# Mutating a nanobody against a Dinghuibacter response regulator receiver domain

The target was a response regulator receiver domain-containing protein from Dinghuibacter.

Target sequence: MKKVLVIDDEVDFCLLMKQFLQRKGYAVEIAHTLAEGLDKLQEYHPDLVFLDNNLPDGTGWEMAFSLMRLHPKLKINLISAFKNLMTPVDSQQVRVLEKPVSFSALEAYLY

Starting nanobody (the binder), numbered sequentially along the chain: DVQLQASGGGSVQAGGSLRLSCVASQNIFEGALAGWYRQVPGSQRERVALIKDEFIYYAGSVEGRFTISRDNAKNSIYLQMNNLKPEDSAVYYCRASKKNQYWGQGTQVTVSS

Co-folded model of the target and the binder:
């Protein structure tokens, strides 16, 4: 079973996104801060991370760069309100979704 | 600017029903994360029911008694509240979250035993 970690501080969105991902057959873990997200990443070894860029303890962009270096096989979907963020390195590891996120659009960002 | 207007509150006896309505001034609910929340004075606002696309969430305390629905043609969401209990008494607020977040002004629900 593929594992997804969602790192987003909006609890209501996480509740509904978990239902969507579980219906797609994923095991899902949720974190609401970067620190909590890092702890869960080390414990559960997800195959895919949905990472909000705006978190209470930092930016997802900064974490995405660290994750690319430390976890080269991890797929990262960065969720951002701003499409003018500096793009990550040209790789298939990191993709950017622009807010507002629809669940139909999320299907394109799954395996 | 989007305005949300909540209505349908009132006083009922335990076991009764109420239907809350939240009307938006623009087509905002389609594609939005929307829902109903409630607050008793001195407490934090708590989530009651959420809807986004075809997915719905209910708080455990209301599941089976409350039903959220959305009518995009009327720019509205609703909360049908059945088998009401005194602990359901609160101010009920609607919310829509898309690019921005919008809140209704609230509608009072009072359930007497």
């Amino acid at each position: 079973m593929k594992k997804v970690l969602v790192i987003d501080d909006e609890v209501d969105f996480c509740l509904l996104m978990k239902q969507f991902l579980q219906r797609k057959g994923y095991a899902v873990e949720i974190a609401h801060t970067l620190a909590e997200g890092l702890d869960k990443l080390q414990e559960y070894h997800p195959d895919l991370v949905f990472l909000d860029n705006n978190l209470p303890d930092g930016t997802g962009w900064e974490m995405a760069f660290s994750l690319m270096r430390l976890h080269p096989k991890l797929k990262i979907n960065l969720i951002s309100a701003f499409k003018n963020l500096m793009t990550p390195v040209d790789s298939q590891q990191v993709r950017v979704l622009e807010k507002p996120v629809s669940f139909s659009a999320l299907e394109a960002y799954l395996y | 600017d989007v305005q949300l207007q909540a209505s349908g509150g009132g006083s009922v006896q335990a076991g009764g029903s109420l239907r809350l309505s939240c009307v938006a001034s623009q087509n905002i609910f389609e594609g939005a994360l929307a829902g109903w929340y409630r607050q008793v004075p001195g407490s934090q606002r708590e989530r009651v029911a959420l809807i986004k696309d075809e997915f719905i969430y209910y708080a455990g305390s209301v599941e089976g008694r409350f039903t959220i629905s959305r009518d995009n043609a009327k720019n509205s969401i609703y909360l049908q509240m059945n088998n009401l209990k005194p602990e359901d008494s609160a101010v009920y607020y609607c919310r829509a979250s898309k690019k921005n977040q919008y809140w209704g002004q609230g509608t009072q629900v009072t359930v007497s035993s």

All structures and effects on binding described here were computed, and none has been tested by experiment.

## 1. Position 57

With isoleucine in place of the binder's Tyr57, the complex was predicted to form less readily. This CDR2 tyrosine had rested against target Leu15, and the mutant could not be placed reliably. Isoleucine may have covered that leucine less well in these surroundings.

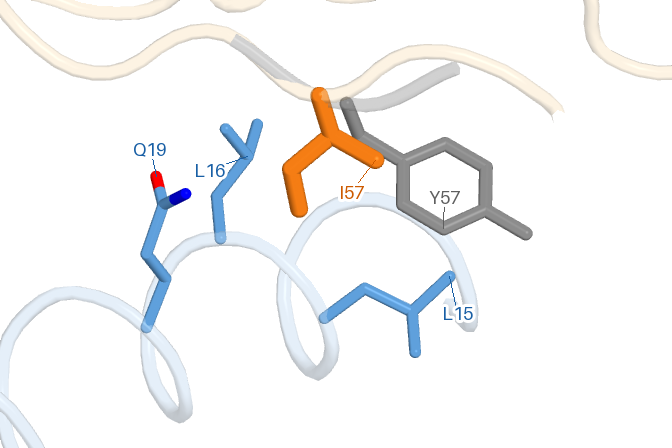
Isoleucine (orange) in place of Tyr57 (gray), with target Leu15, Leu16 and Gln19 (blue). The close-ups each come from a single predicted structure, whose polar contacts are dashed; the text goes by what most predictions agree on, which may be fewer bonds.

## 2. Positions 50 and 52

Introduced together into CDR2, lysine in place of Leu50 and phenylalanine in place of Lys52 were a major predicted setback. Leu50 had touched target Asp12 and Leu16, while Lys52 had lain against target Phe13 and Phe103 and hydrogen-bonded to the Val101 backbone. No dependable binding geometry emerged, and either mutation could have been responsible.

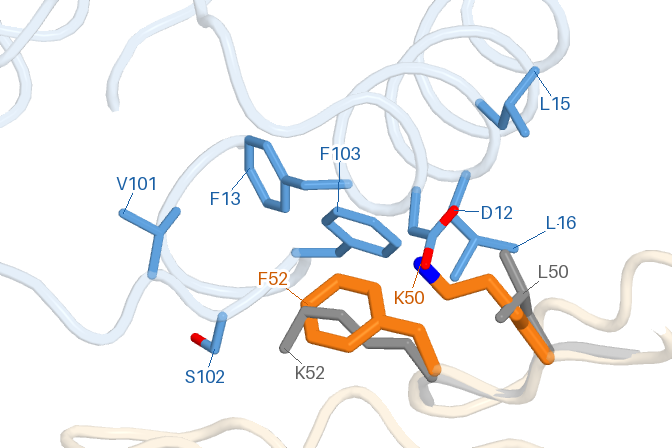
Lysine at 50 and phenylalanine at 52, overlaid on the earlier pose, near target Asp12, Phe13, Leu16, Val101 and Phe103.

## 3. Position 50

Histidine in place of the binder's Leu50 was computed to be far worse than the best design so far, still the starting nanobody. Its placement was uncertain. A flat, polar ring probably made a poor substitute for leucine against the greasy side chain of target Leu16.

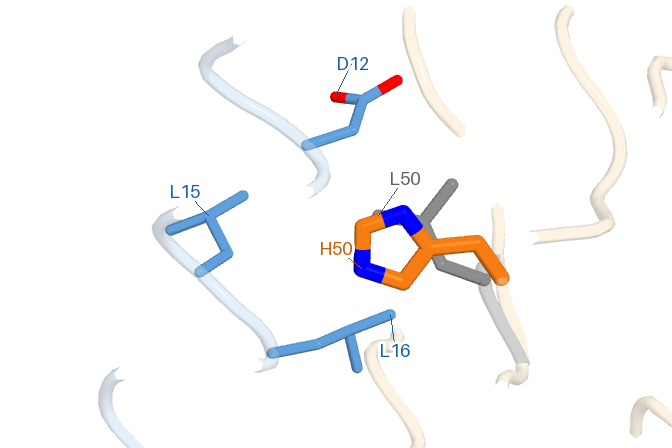
Histidine in place of Leu50, overlaid on the earlier pose, with target Asp12, Leu15 and Leu16.

## 4. Position 50

For glycine in place of the binder's Leu50, the takeaway was that predicted binding deteriorated sharply. The model found no convincing complex. Glycine has no side chain, so it presumably left a gap beside target Asp12 and Leu16, and it may also have loosened CDR2.

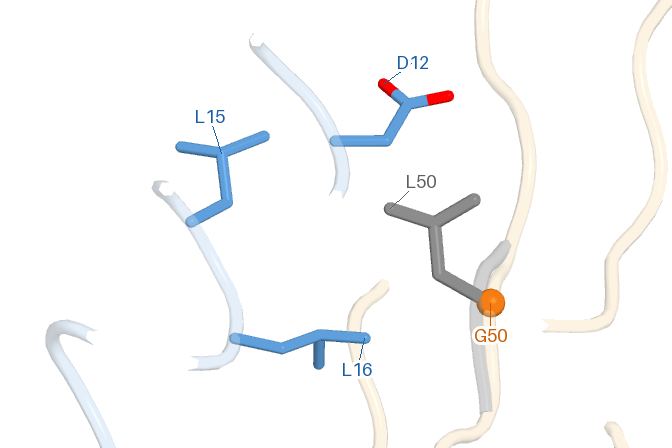
Glycine in place of Leu50, overlaid on the earlier pose, with target Asp12, Leu15 and Leu16.

## 5. Position 52

In silico, affinity with isoleucine in place of the binder's Lys52 fell far below that of the best design so far, with no trustworthy pose. Lysine had offered a long hydrocarbon stem to target Phe13 and Phe103 and an amino group to the Val101 backbone. Isoleucine likely lacked both the reach and the bonding tip.

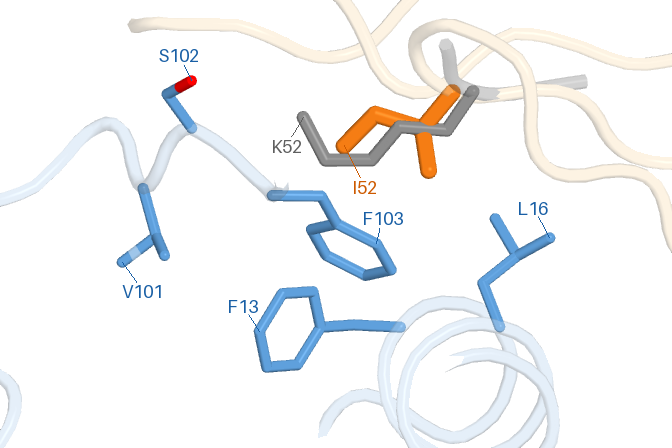
Isoleucine in place of Lys52, with target Phe13, Val101 and Phe103.

## 6. Position 50

With isoleucine in place of the binder's Leu50, the modelled complex formed more readily. The residue still met target Asp12 and Leu16, so the contacts alone did not explain the gain. Isoleucine keeps leucine's size and hydrophobicity but branches nearer the backbone, which perhaps fitted more snugly. This became the best design so far, and Ile50 was carried forward.

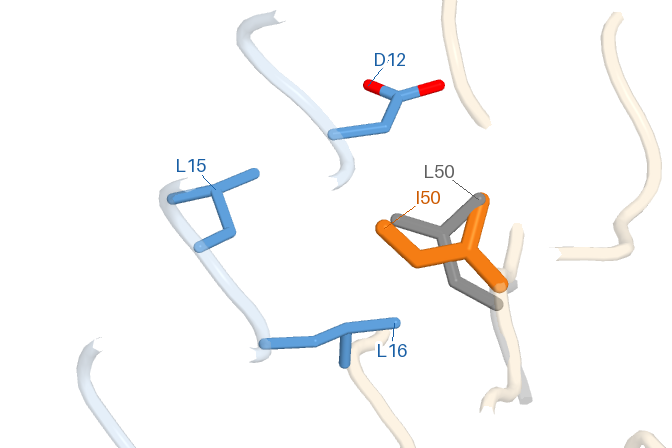
Isoleucine in place of Leu50, with target Asp12, Leu15 and Leu16.

## 7. Position 52

Introduced into this binder, tyrosine in place of Lys52 was a severe setback for predicted binding. The interface could not be modelled with confidence. Although tyrosine can donate a hydrogen bond, its rigid ring probably could not follow lysine's path past target Phe13 and Phe103 to Val101.

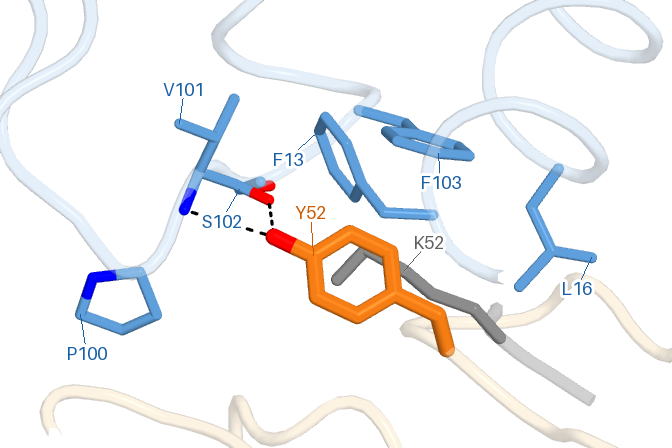
Tyrosine in place of Lys52, with target Phe13, Val101 and Phe103.

## 8. Positions 33 and 95

Phenylalanine in place of Leu33 (CDR1), with glutamine in place of Arg95 (CDR3), came out far worse in prediction than the best design so far. Leu33 had nestled against target Asp12, Phe13 and Leu16, and Arg95 had formed salt bridges with target Glu10 and Asp12. No reliable pose remained. Crowding by the ring, loss of the positive charge, or both could have caused this.

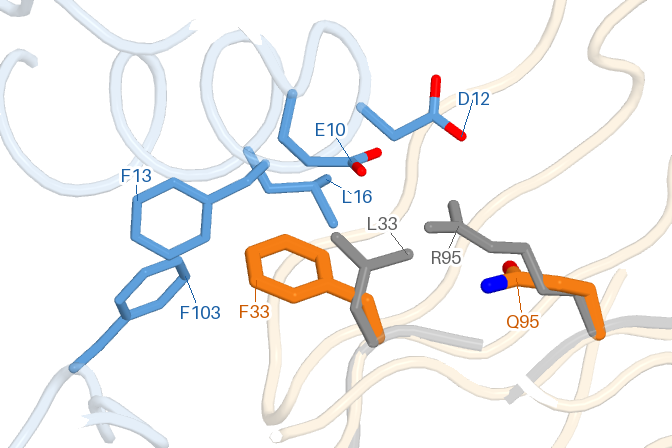
Phenylalanine at 33 and glutamine at 95, overlaid on the earlier pose, with target Glu10, Asp12, Phe13 and Leu16.

## 9. Position 53

Leucine in place of the binder's Asp53 made predicted binding deteriorate steeply, leaving the pose unresolved. This CDR2 aspartate had touched target Phe103 and hydrogen-bonded to its backbone. A leucine side chain cannot accept a hydrogen bond, which probably mattered more than any hydrophobic contact it could offer.

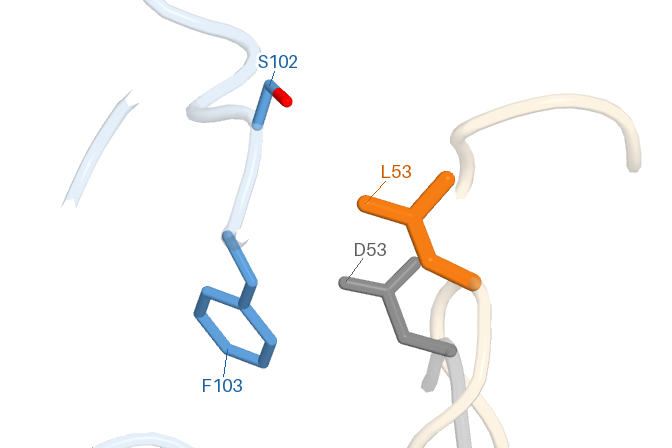
Leucine in place of Asp53, with target Ser102 and Phe103.

## 10. Positions 54 and 55

In silico, lysine in place of Glu54 plus tyrosine in place of Phe55, both in CDR2, lowered affinity greatly. Glu54 had formed a salt bridge with target Arg23, and Phe55 had contacted target Gln19, Phe20, Arg23 and Phe103. The mutant had no credible placement. Charge repulsion from Arg23 or an awkwardly placed hydroxyl were plausible causes, but they were not separated.

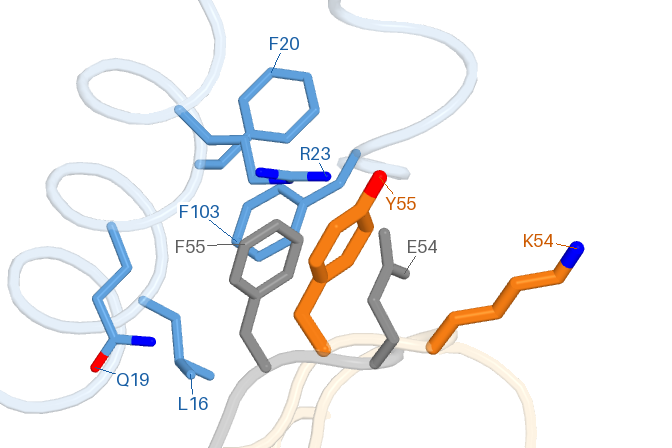
Lysine at 54 and tyrosine at 55, with target Gln19, Phe20, Arg23 and Phe103.

## 11. Positions 28 and 52

With valine in place of the binder's Ile28 and glycine in place of its Lys52, the complex was expected to form far less readily, and its geometry was uncertain. Ile28, in CDR1, had made no lasting target contact. Losing lysine's hold on target Phe13, Val101 and Phe103 seemed the likelier cause, though the pairing prevented a firm conclusion.

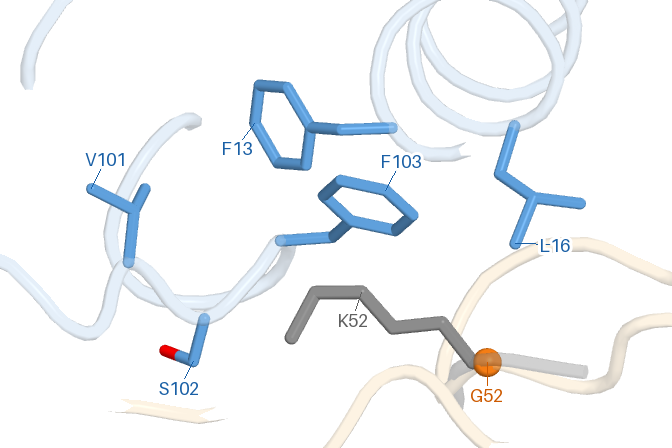
Glycine in place of Lys52, overlaid on the earlier pose, with target Phe13, Val101 and Phe103.

## 12. Positions 33 and 54

Introduced into this binder, threonine in place of Leu33 and aspartate in place of Glu54 were a predicted setback. Thr33 kept target Asp12 but lost Phe13 and Leu16, and Asp54 no longer paired with target Arg23. Both side chains may have been too short.

Elsewhere, binder Phe55 reached target Leu16 and binder Ser97 hydrogen-bonded to target Glu10, while binder Tyr37 and Asp53 lost their close packing with target Asp12 and Phe103, respectively.

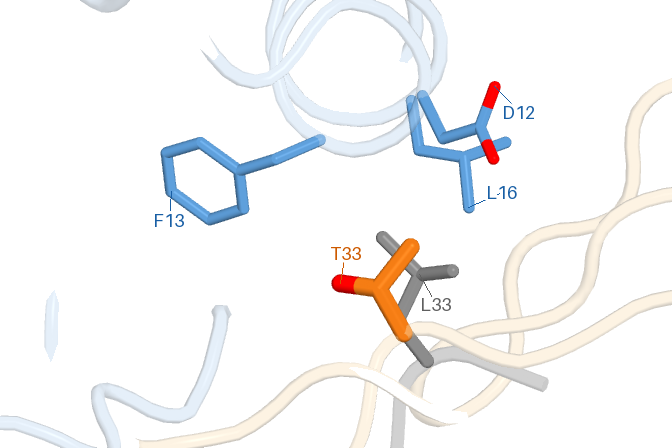
Threonine in place of Leu33, with target Asp12, Phe13 and Leu16.

## 13. Position 53

Valine in place of the binder's Asp53 was computed to be far worse than the best design so far, with no settled pose. Like leucine, it had no polar group to offer the backbone of target Phe103. That both hydrophobic sizes fared badly suggested the hydrogen bond was important.

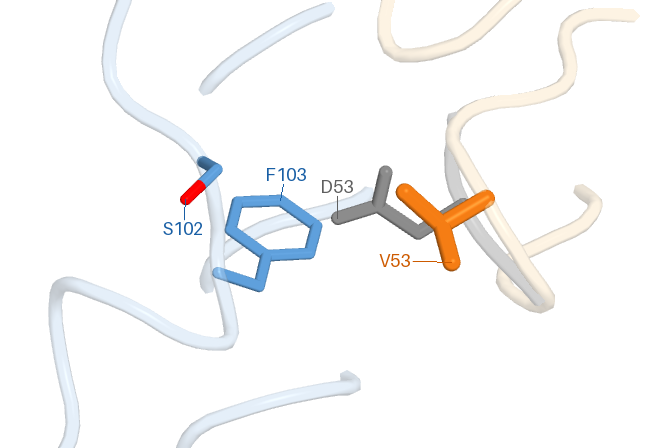
Valine in place of Asp53, overlaid on the earlier pose, with target Ser102 and Phe103.

## 14. Position 33

For isoleucine in place of the binder's Leu33, predicted binding held about steady. Target Asp12, Phe13 and Leu16 stayed in contact, suggesting that either isomer could fill the site. Binder Ile50 gained target Leu15, while binder Tyr37, Asp53 and Lys98 lost packing with target Asp12, Phe103 and Pro100, respectively. Leu33 was retained.

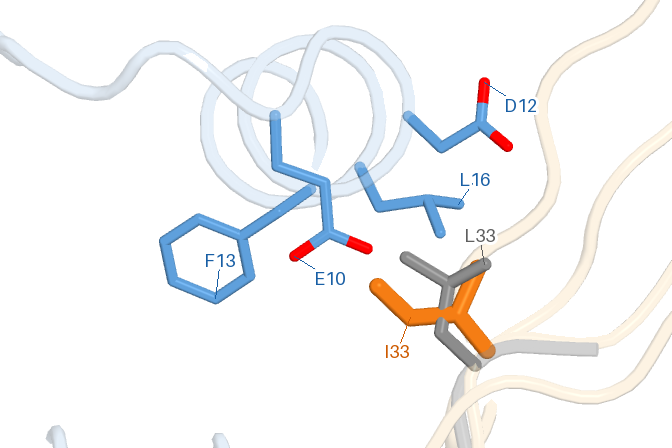
Isoleucine in place of Leu33, with target Asp12, Phe13 and Leu16.

## 15. Positions 33 and 55

In silico, affinity declined with histidine in place of the binder's Leu33 and threonine in place of its Phe55. His33 traded target Asp12 for Glu10 while keeping Phe13 and Leu16. Thr55 traded target Arg23 for Leu16 while keeping Gln19, Phe20 and Phe103. Both put polar groups against hydrophobic surface, a possible cost that could not be assigned to either alone.

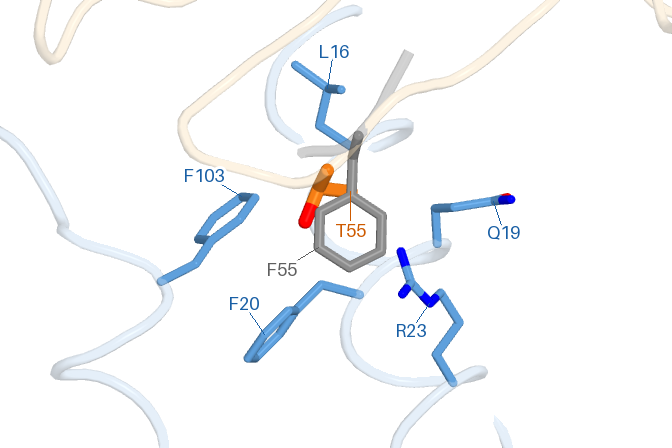
Threonine in place of Phe55, with target Leu16, Gln19, Phe20, Arg23 and Phe103.

## 16. Position 50

With tyrosine in place of the binder's Ile50, the modelled complex formed much less readily and had no well-defined arrangement. The space beside target Asp12 and Leu16 had accommodated leucine and isoleucine, but was probably too tight for a large aromatic ring.

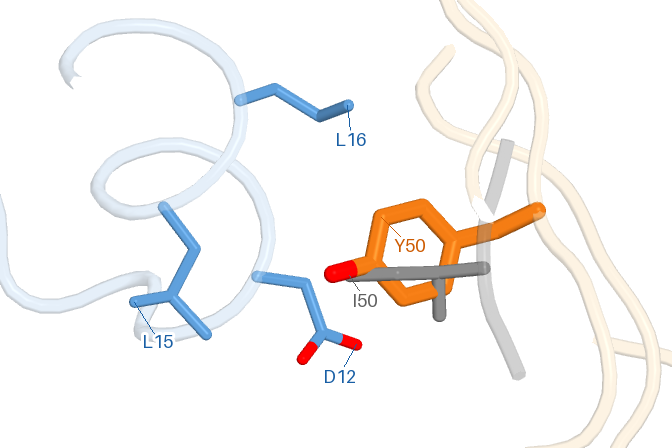
Tyrosine in place of Ile50, with target Asp12, Leu15 and Leu16.

## 17. Position 55

Introduced into this binder, valine in place of Phe55 was a predicted improvement. Valine gave up target Gln19 and Arg23, kept Phe20 and Phe103, and gained Leu16, while binder Asp53 lost its packing against Phe103. A compact, wholly nonpolar side chain apparently suited this hydrophobic cluster. Val55 joined Ile50 in the best design so far.

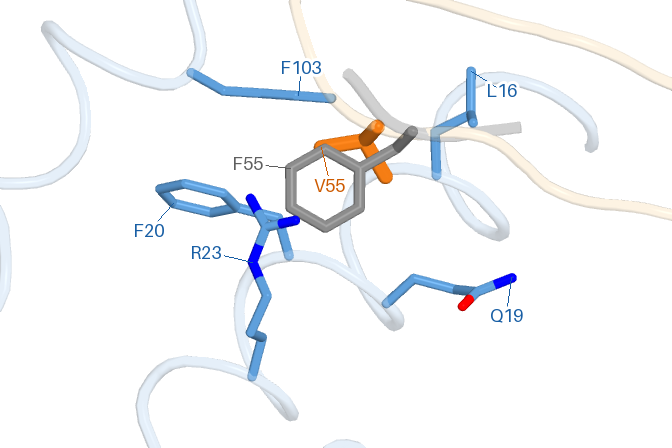
Valine in place of Phe55, with target Leu16, Gln19, Phe20, Arg23 and Phe103.

## 18. Positions 57 and 97

Isoleucine in place of Tyr57, with lysine in place of Ser97 (CDR3), was computed to be better than the best design so far, and both were carried forward. Tyr57 had by then been touching target Leu15 and Gln19, and Ile57 added Leu16. Ser97 had lacked a stable partner, whereas Lys97 formed a salt bridge with target Glu10. Binder Leu33 also reached Glu10, binder Asp53 regained its packing with target Phe103, and binder Arg47 lost target Leu15.

Ile57 alone had been unfavorable in design 1. The new salt bridge may have outweighed that cost, or Ile50 and Val55 may have changed its fit.

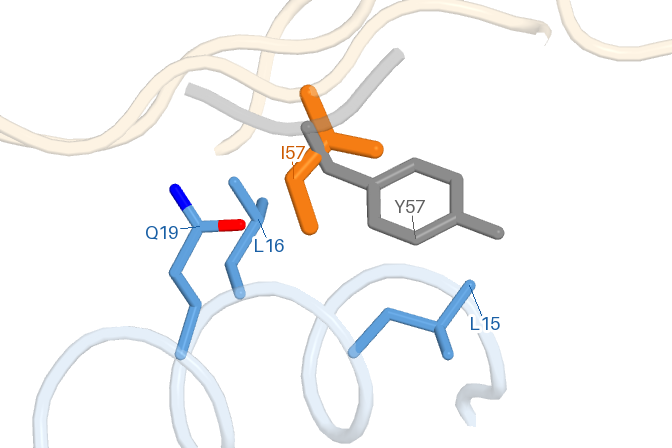
Isoleucine in place of Tyr57, with target Leu15, Leu16 and Gln19.

## 19. Position 50

For threonine in place of the binder's Ile50, predicted binding deteriorated greatly. Thr50 kept target Asp12 but lost Leu16, and binder Arg47 and Lys52 lost packing with target Asp12 and Phe13, respectively. Threonine branches like isoleucine but is smaller and polar, so branching alone was apparently not enough.

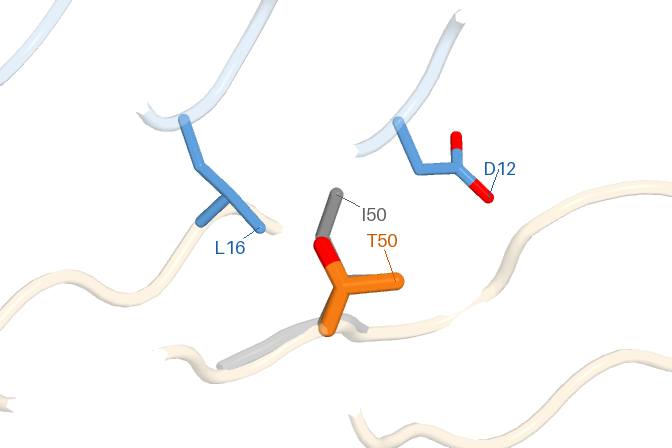
Threonine in place of Ile50, with target Asp12 and Leu16.

## What the predictions favor

Design 18, carrying Ile50, Val55, Ile57 and Lys97, was the best overall. It had a confidently modelled interface and was predicted to bind far better than the starting nanobody.

Its sequence: DVQLQASGGGSVQAGGSLRLSCVASQNIFEGALAGWYRQVPGSQRERVAIIKDEVIIYAGSVEGRFTISRDNAKNSIYLQMNNLKPEDSAVYYCRAKKKNQYWGQGTQVTVSS

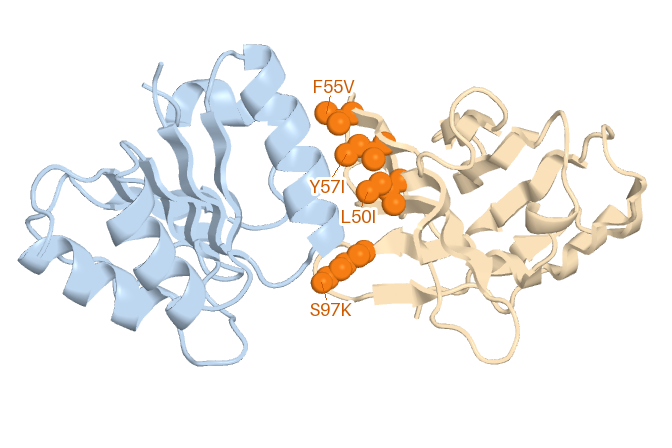
The whole final complex, with the target pale blue, the binder pale orange and the mutated side chains as orange spheres.

The predictions favor aliphatic side chains around the target's helical patch of Phe13, Leu15, Leu16, Phe20 and Phe103. On the binder, that means leucine or isoleucine at 33, isoleucine at 50 and valine at 55, with isoleucine at 57 supported only alongside the other retained mutations.

They also favor positive and hydrogen-bonding partners for the target's acidic Glu10 and Asp12. Binder Arg95 paired with both, Lys97 paired with Glu10, and framework residues Arg47 and Tyr37 gave Asp12 a salt bridge and a hydrogen bond. The target's backbone at Val101 and Phe103 was best served by binder Lys52 and Asp53.

On these predictions, the changes to avoid are rings, polar side chains or glycine at binder position 50, replacement of Lys52, and hydrophobic residues at 53. Removing the charge at 95, or shortening or reversing the acid at 54, also calls for caution, although those mutations were seen only in pairs.